# Tuning a minibinder against a Campylobacter protein, one residue at a time

The target is a formyltransferase domain-containing protein from Campylobacter.

Target sequence, possibly a single domain: MNEVKEIFVSIGRDDINESMGSLLSCGVIDSMDIMALVSAIENRYKKSLDAQFITRDSFESFEAIKDMIDRAFGS

Starting minibinder: SREARIKQQEKLVAITIVGFENQGAMTDALPPSLSPAVKVAKIKENVATADQLYDTTAEVVKDNPKLSGKLEKAYKAARKYLDKKIKETGNQ

Predicted starting complex, target first:
């Protein structure tokens, strides 16, 4: 959870909090934010994020993003 | 390298398809209190966003028939849904 907050802060989105849900479906983040998030995630973990993990459900919450990172890069 | 370029194109297509799907989701999330005319205007904004995402990504992947086909299929599905919502909303 703290890691996901740091990632949002790193792309200039310190306004987004763990308590928020439906990030994409409510318009809190958009495709440009996803592009920035993917880049920040890859830079933080030094690994390429495979396109198969880039789905709408993966970006709807902090928990979803954390689960995506765990599935893509392992524990 | 050629492999790295294809991988980057795959990610761009995936992000773009999420963008298409999100225009539908944002349309579904419009407040019921909005007038039909205001809703139609907002749905048309969502259409314009999907069109721009498609045009930009389609140019990048135009030399890759598999990715172009995947992108076009997702775009057409999104446009069909949004166009239907404009008609339904305009009839209220």
């Amino acid at each position: 959870m703290n890691e996901v907050k740091e990632i949002f802060v790193s792309i200039g989105r310190d306004d987004i909090n763990e308590s928020m849900g439906s990030l994409l479906s409510c318009g809190v983040i958009d495709s440009m934010d996803i592009m920035a998030l993917v880049s920040a995630i890859e830079n933080r973990y030094k690994k390429s994020l495979d396109a198969q993990f880039i789905t709408r459900d993966s970006f709807e919450s902090f928990e979803a993003i954390k689960d995506m990172i765990d599935r893509a890069f392992g524990s | 390298s050629r492999e790295a370029r294809i991988k980057q194109q795959e990610k761009l297509v995936a992000i773009t398809i999420v963008g298409f799907e999100n225009q539908g989701a944002m349309t579904d999330a419009l407040p019921p209190s909005l007038s039909p005319a205001v809703k139609v205007a907002k749905i048309k904004e969502n259409v314009a966003t999907a069109d721009q995402l498609y045009d930009t990504t389609a140019e990048v992947v135009k030399d890759n028939p598999k990715l172009s086909g995947k992108l076009e299929k997702a775009y057409k599905a999104a446009r069909k849904y949004l166009d239907k919502k404009i008609k339904e909303t305009g009839n209220q």

Nothing here is measured in a lab: the structures are computed, and every outcome is a prediction drawn from them.

## 1. After Leu53Glu, does the binder hold the target more or less avidly?

More avidly, the prediction says. On the binder's second helix, Leu53 only grazes the target's Ser31, whereas glutamate forms a hydrogen bond with it. A carboxylate is a natural partner for serine, and leucine's side chain cannot hydrogen-bond, which probably explains the gain. Glu53 joins the parent sequence, the best design so far and the basis for the next step.

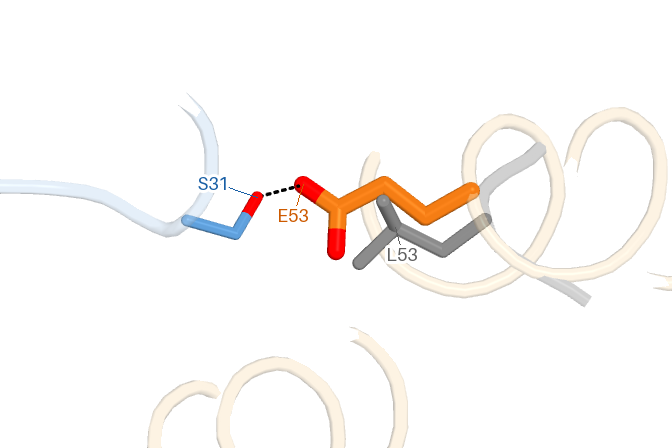
Leu53Glu beside the target's Ser31, with the old side chain in gray, the new one in orange and target residues in blue. Here and below, any dashes link polar atoms that lie close in one sampled model; the description keeps to bonds found in a majority of the models.

## 2. Does Ala14Tyr improve binding, or is it a liability?

Neither; it is predicted to be neutral. Ala14, on the binder's first helix, rests against the target's Ile54. Tyrosine keeps that contact and also reaches Ala51. Nearby, the binder's Glu10 now meets the target's Ala51, and its Lys11 hydrogen-bonds to the target's Ser48. These extra contacts bring no evident benefit, so alanine stays.

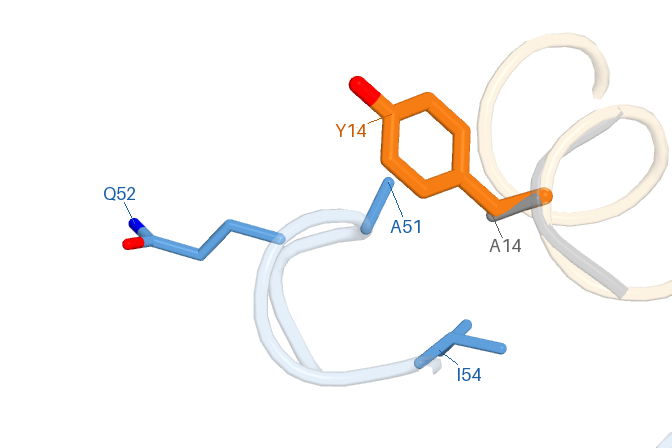
Ala14Tyr with the target's Ala51, Gln52 and Ile54.

## 3. Would Thr49Asp be a step backward for this binder?

No, the prediction is more like standing still. Neither threonine nor aspartate makes a lasting contact with the target from this spot on the second helix, so the new charge has no obvious partner there. The parent sequence keeps Thr49.

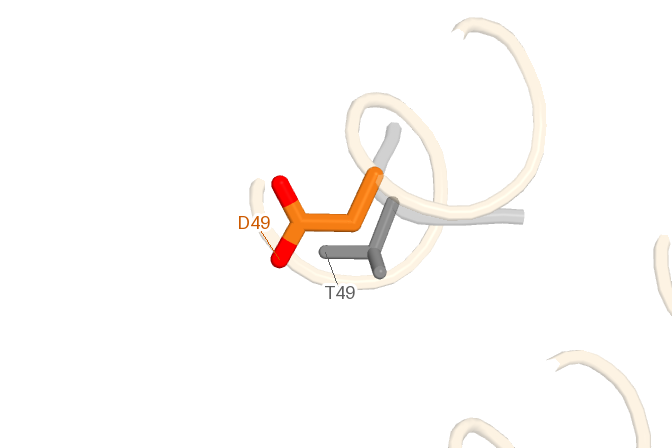
Thr49Asp, with no target residue near enough to draw.

## 4. What does Ala14Leu do to binding?

It impairs predicted binding. Leucine extends alanine's contact with the target's Ile54 to include Ala51. Meanwhile the binder's Lys11 loses its own contact with Ala51 and gains hydrogen bonds to the target's Ser48 and the backbone of Leu49.

Size alone is an unlikely cause, since the larger tyrosine is tolerated. Leucine's branched shape may nudge Lys11 into a less useful position. Ala14 remains.

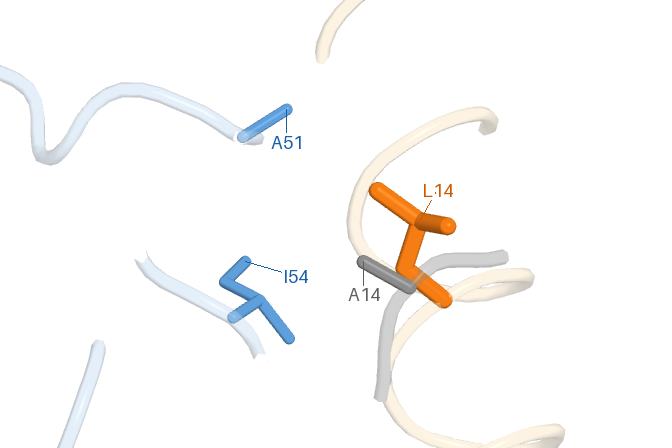
Ala14Leu with the target's Ala51 and Ile54.

## 5. With Glu21Val, is binding tighter or looser?

Looser, according to the prediction. Glu21 on the first helix only brushes the target's Arg56, and valine does the same, so the contacts don't explain the loss. One possibility is that a negative charge near the arginine helps even without a salt bridge; another is that valine suits the helix less well. Glutamate stays.

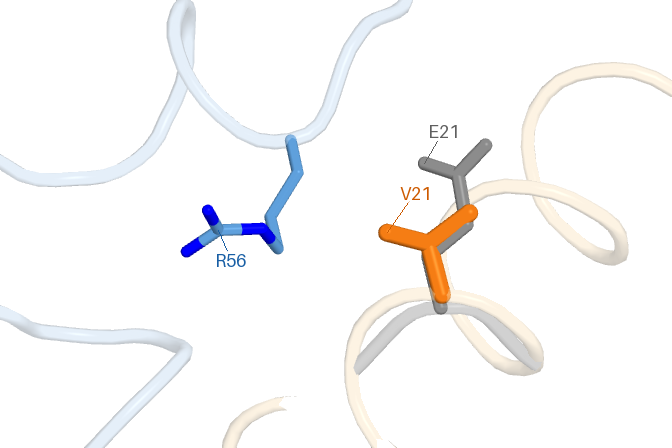
Glu21Val beside the target's Arg56.

## 6. Is Ala14Met an asset or a liability?

Neither, as modelled. Like tyrosine and leucine, methionine touches the target's Ala51 as well as the Ile54 that alanine already reaches. Unlike leucine, it does not cost the binder's Lys11 a contact, perhaps because its unbranched chain can bend aside. The added bulk earns nothing, and the parent sequence keeps alanine.

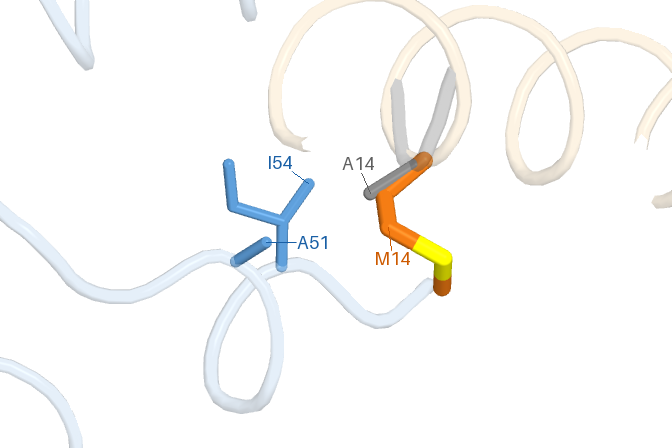
Ala14Met with the target's Ala51 and Ile54.

## 7. Would Ala29Asn set the binder back?

No, its predicted binding stays about level. Ala29 on the first helix scarcely reaches the target's Ser25, while asparagine hydrogen-bonds to that residue's backbone. Polar groups give up bonds to water when they pair, so this may be an even trade. The change is not kept.

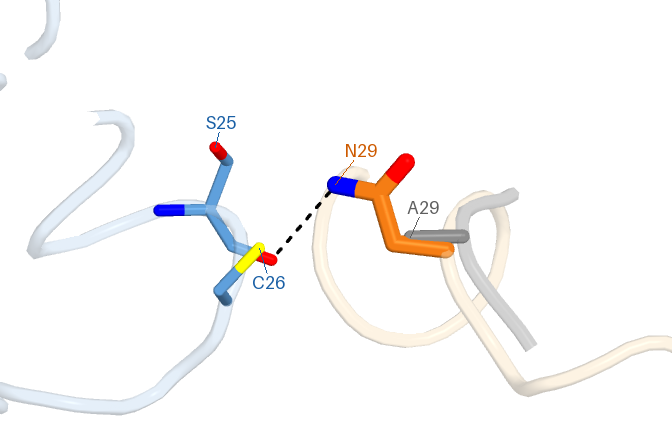
Ala29Asn with the target's Ser25 and Cys26.

## 8. How does Thr89Val affect binding?

It has no appreciable computed effect. The change replaces a hydroxyl with a methyl group on the binder's third helix, where neither residue engages the target consistently. Thr89 stays.

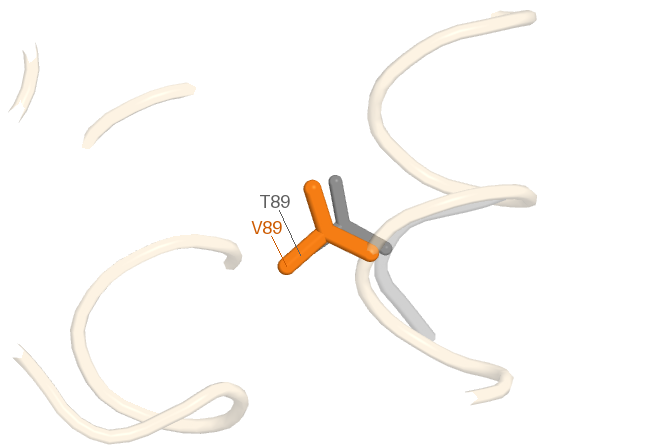
Thr89Val, with no target residue within drawing range.

## 9. After Val18Phe, does the binder grip more or less firmly?

Far less firmly, the prediction suggests. Val18, on the first helix, nestles among the target's Ile34, Ile54, Thr55 and Arg56. With phenylalanine, the binder cannot be placed reliably on the target, so there are no new contacts to interpret. The likely reason is that a site fitting compact valine has no room for a rigid aromatic ring. Valine stays.

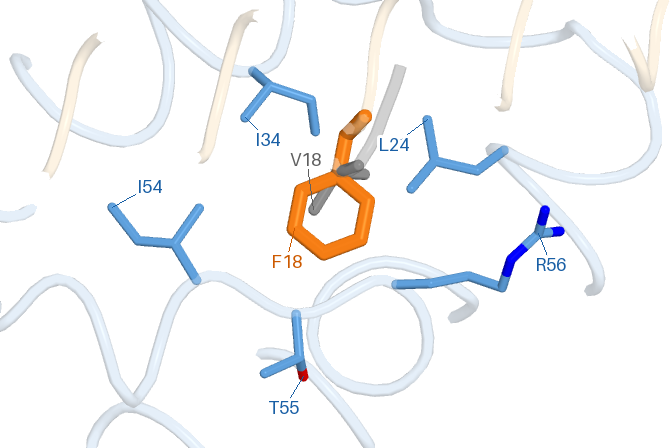
Val18Phe with the target's Leu24, Ile34, Ile54, Thr55 and Arg56.

## 10. Does Asn22Asp help binding or hinder it?

Neither; the modelled effect is neutral. In the parent sequence, Asn22 on the first helix hydrogen-bonds to the backbone of the target's Leu24 and Ser25 and lies against Leu24 and Arg56. Aspartate retains only the packing against Leu24.

The contacts don't explain why this costs so little, though attraction to the nearby arginine might compensate. Asn22 is retained.

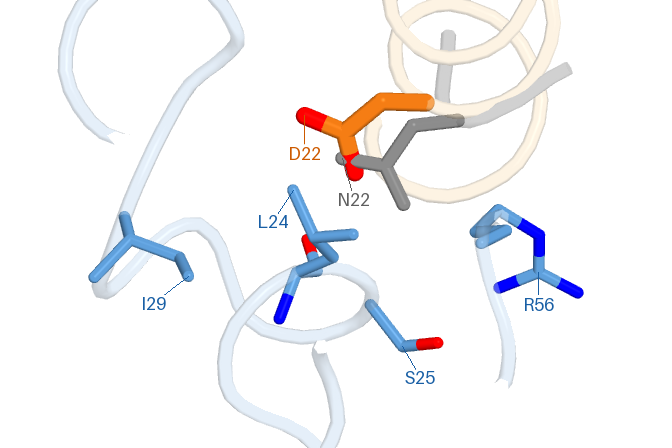
Asn22Asp with the target's Leu24, Ser25, Ile29 and Arg56.

## 11. Would Lys11Ile lose ground?

No, predicted binding holds roughly steady. Lys11 on the first helix forms a salt bridge with the target's Glu42 and leans on Ala51 and Ile54. Isoleucine gives up the salt bridge but keeps both nonpolar contacts. Either the charge pair contributes little or hydrophobic packing makes up for it. The parent sequence keeps lysine.

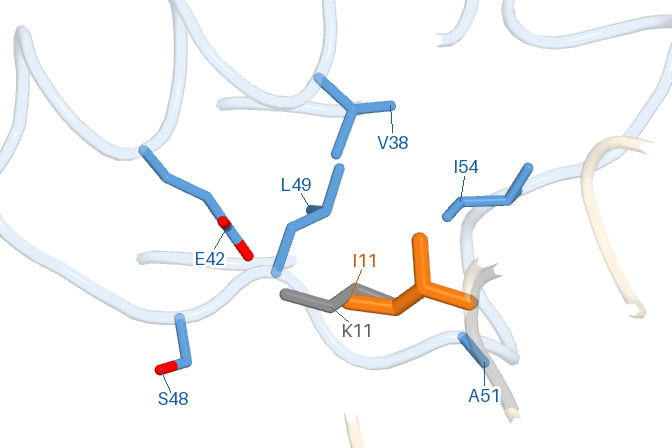
Lys11Ile with target residues including Glu42, Ala51 and Ile54.

## 12. What does Lys11Glu mean for binding?

Binding is expected to suffer. Glutamate puts a negative charge close to the target's Glu42, where lysine has its salt bridge, and loses Ala51 while still touching Ile54. Since isoleucine manages without the bridge, the likelier causes are repulsion and reduced packing. Lys11 stays.

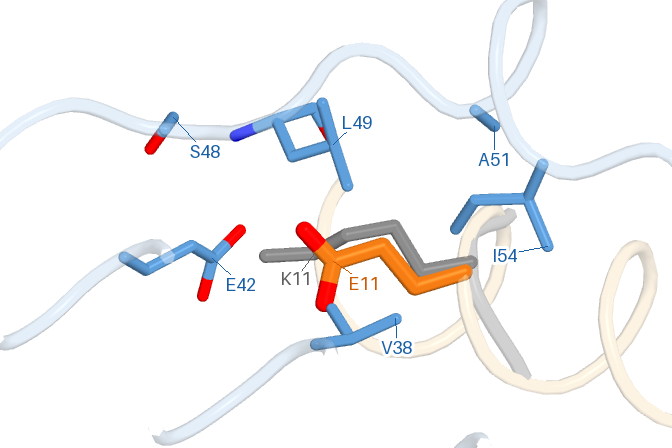
Lys11Glu with target residues including Glu42, Ala51 and Ile54.

## 13. After Thr16Ala, is the target bound more or less avidly?

More avidly, by prediction. Neither residue at this first-helix position keeps up a contact with the target, so the contacts offer no explanation. Alanine favors helices more than threonine does, and it may steady the helix that carries most of the interface. Ala16 enters the parent sequence alongside Glu53.

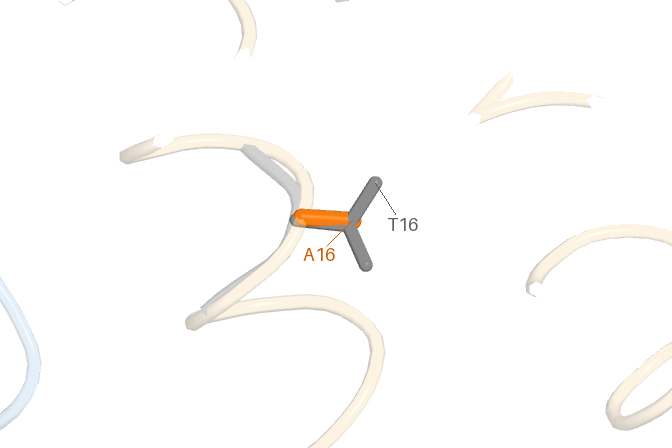
Thr16Ala, with no target residue close enough to show.

## 14. Is Glu21Asp a benefit or a burden?

Neither, in the computed comparison. In the current parent sequence, Glu21 lies against the target's Arg56, which the shorter aspartate only skims. Aspartate keeps the negative charge and is tolerated, while valine removes it and fares worse in an earlier parent sequence. That hints that charge matters more here than close packing. Glu21 remains.

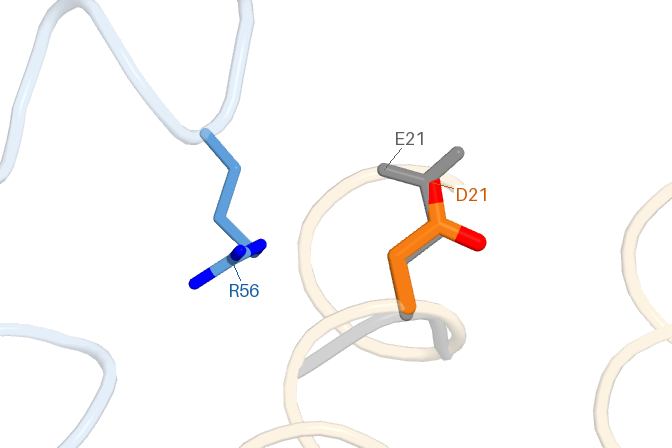
Glu21Asp beside the target's Arg56.

## 15. Would Val18Glu be a step backward?

Yes, predicted binding worsens sharply. Glutamate still touches the target's Thr55 and Arg56, and it adds both a salt bridge to Arg56 and a hydrogen bond to its backbone. However, it loses valine's contacts with Ile34 and Ile54. The new polar bonds apparently cannot replace a snug hydrophobic fit against those two isoleucines. Val18 stays.

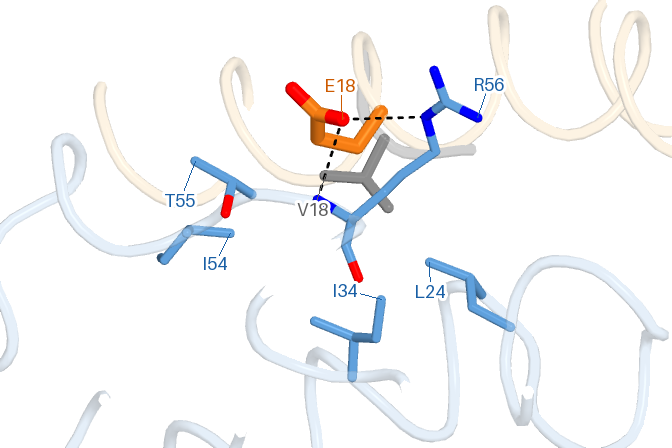
Val18Glu with the target's Leu24, Ile34, Ile54, Thr55 and Arg56.

## 16. What is the effect of Phe20Ile on binding?

It improves predicted binding. Position 20 lies on the first helix, but neither phenylalanine nor isoleucine has a persistent contact with the target, so the cause is probably indirect. The smaller hydrophobic side chain might fit better within the binder itself. Ile20 is carried forward.

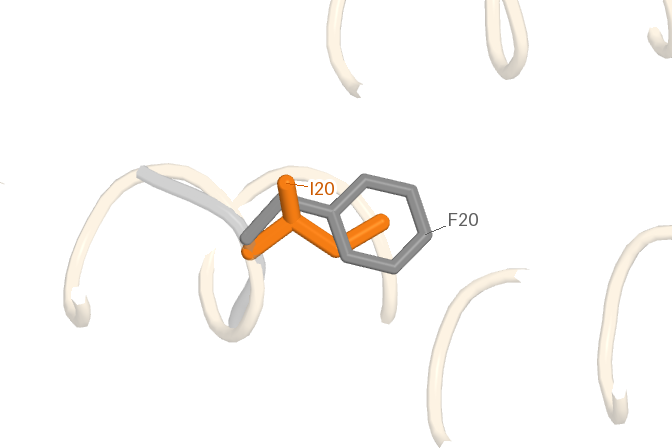
Phe20Ile, with no target residue near enough to appear.

## What does this target want from a binder?

The best design of the series combines Leu53Glu, Thr16Ala and Phe20Ile. It is predicted to bind far better than the starting design, and its interface is modelled with confidence.

Its sequence: SREARIKQQEKLVAIAIVGIENQGAMTDALPPSLSPAVKVAKIKENVATADQEYDTTAEVVKDNPKLSGKLEKAYKAARKYLDKKIKETGNQ

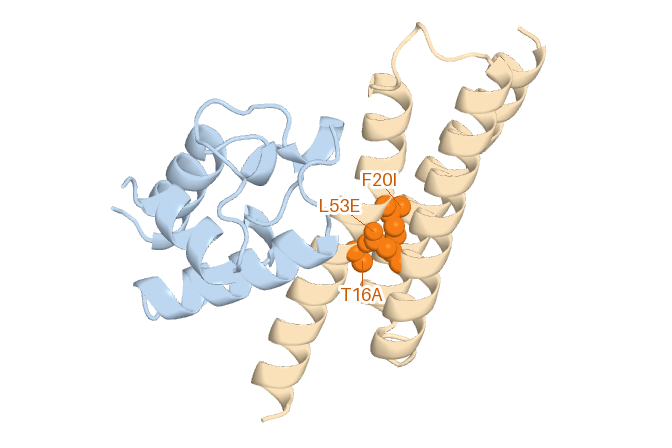
The final complex, with the target in pale blue, the binder in pale orange and the changed side chains Ala16, Ile20 and Glu53 as orange spheres.

The predictions favor a compact hydrophobic center on the binder's first helix. Val18 fits against the target's Ile34, Ile54, Thr55 and Arg56, and it is the most sensitive position tested. The binder's Ile15, never varied, meets the target's Ser31, Ile34, Met35 and Ile54. At binder position 14, alanine is enough to touch Ile54, and tyrosine or methionine brings no gain.

Around that center, the predictions favor compatible polar partners: glutamate at binder position 53 for the target's Ser31, and an acidic residue at 21 near its Arg56. Position 11 accepts lysine or isoleucine, both of which reach the target's Ala51 and Ile54. Position 22 tolerates aspartate, though the final design keeps asparagine, hydrogen-bonded to the target's Arg56 and Leu24 backbone. The binder's Ala25 and Met26, both untested, rest on the target's Ser25 and Gly27 respectively. Away from direct contact, alanine at 16 and isoleucine at 20 are preferred, possibly because they support the binder's fold.

The predictions argue most strongly against an aromatic ring or a negative charge at binder position 18, and also against glutamate at 11, leucine at 14 and valine at 21.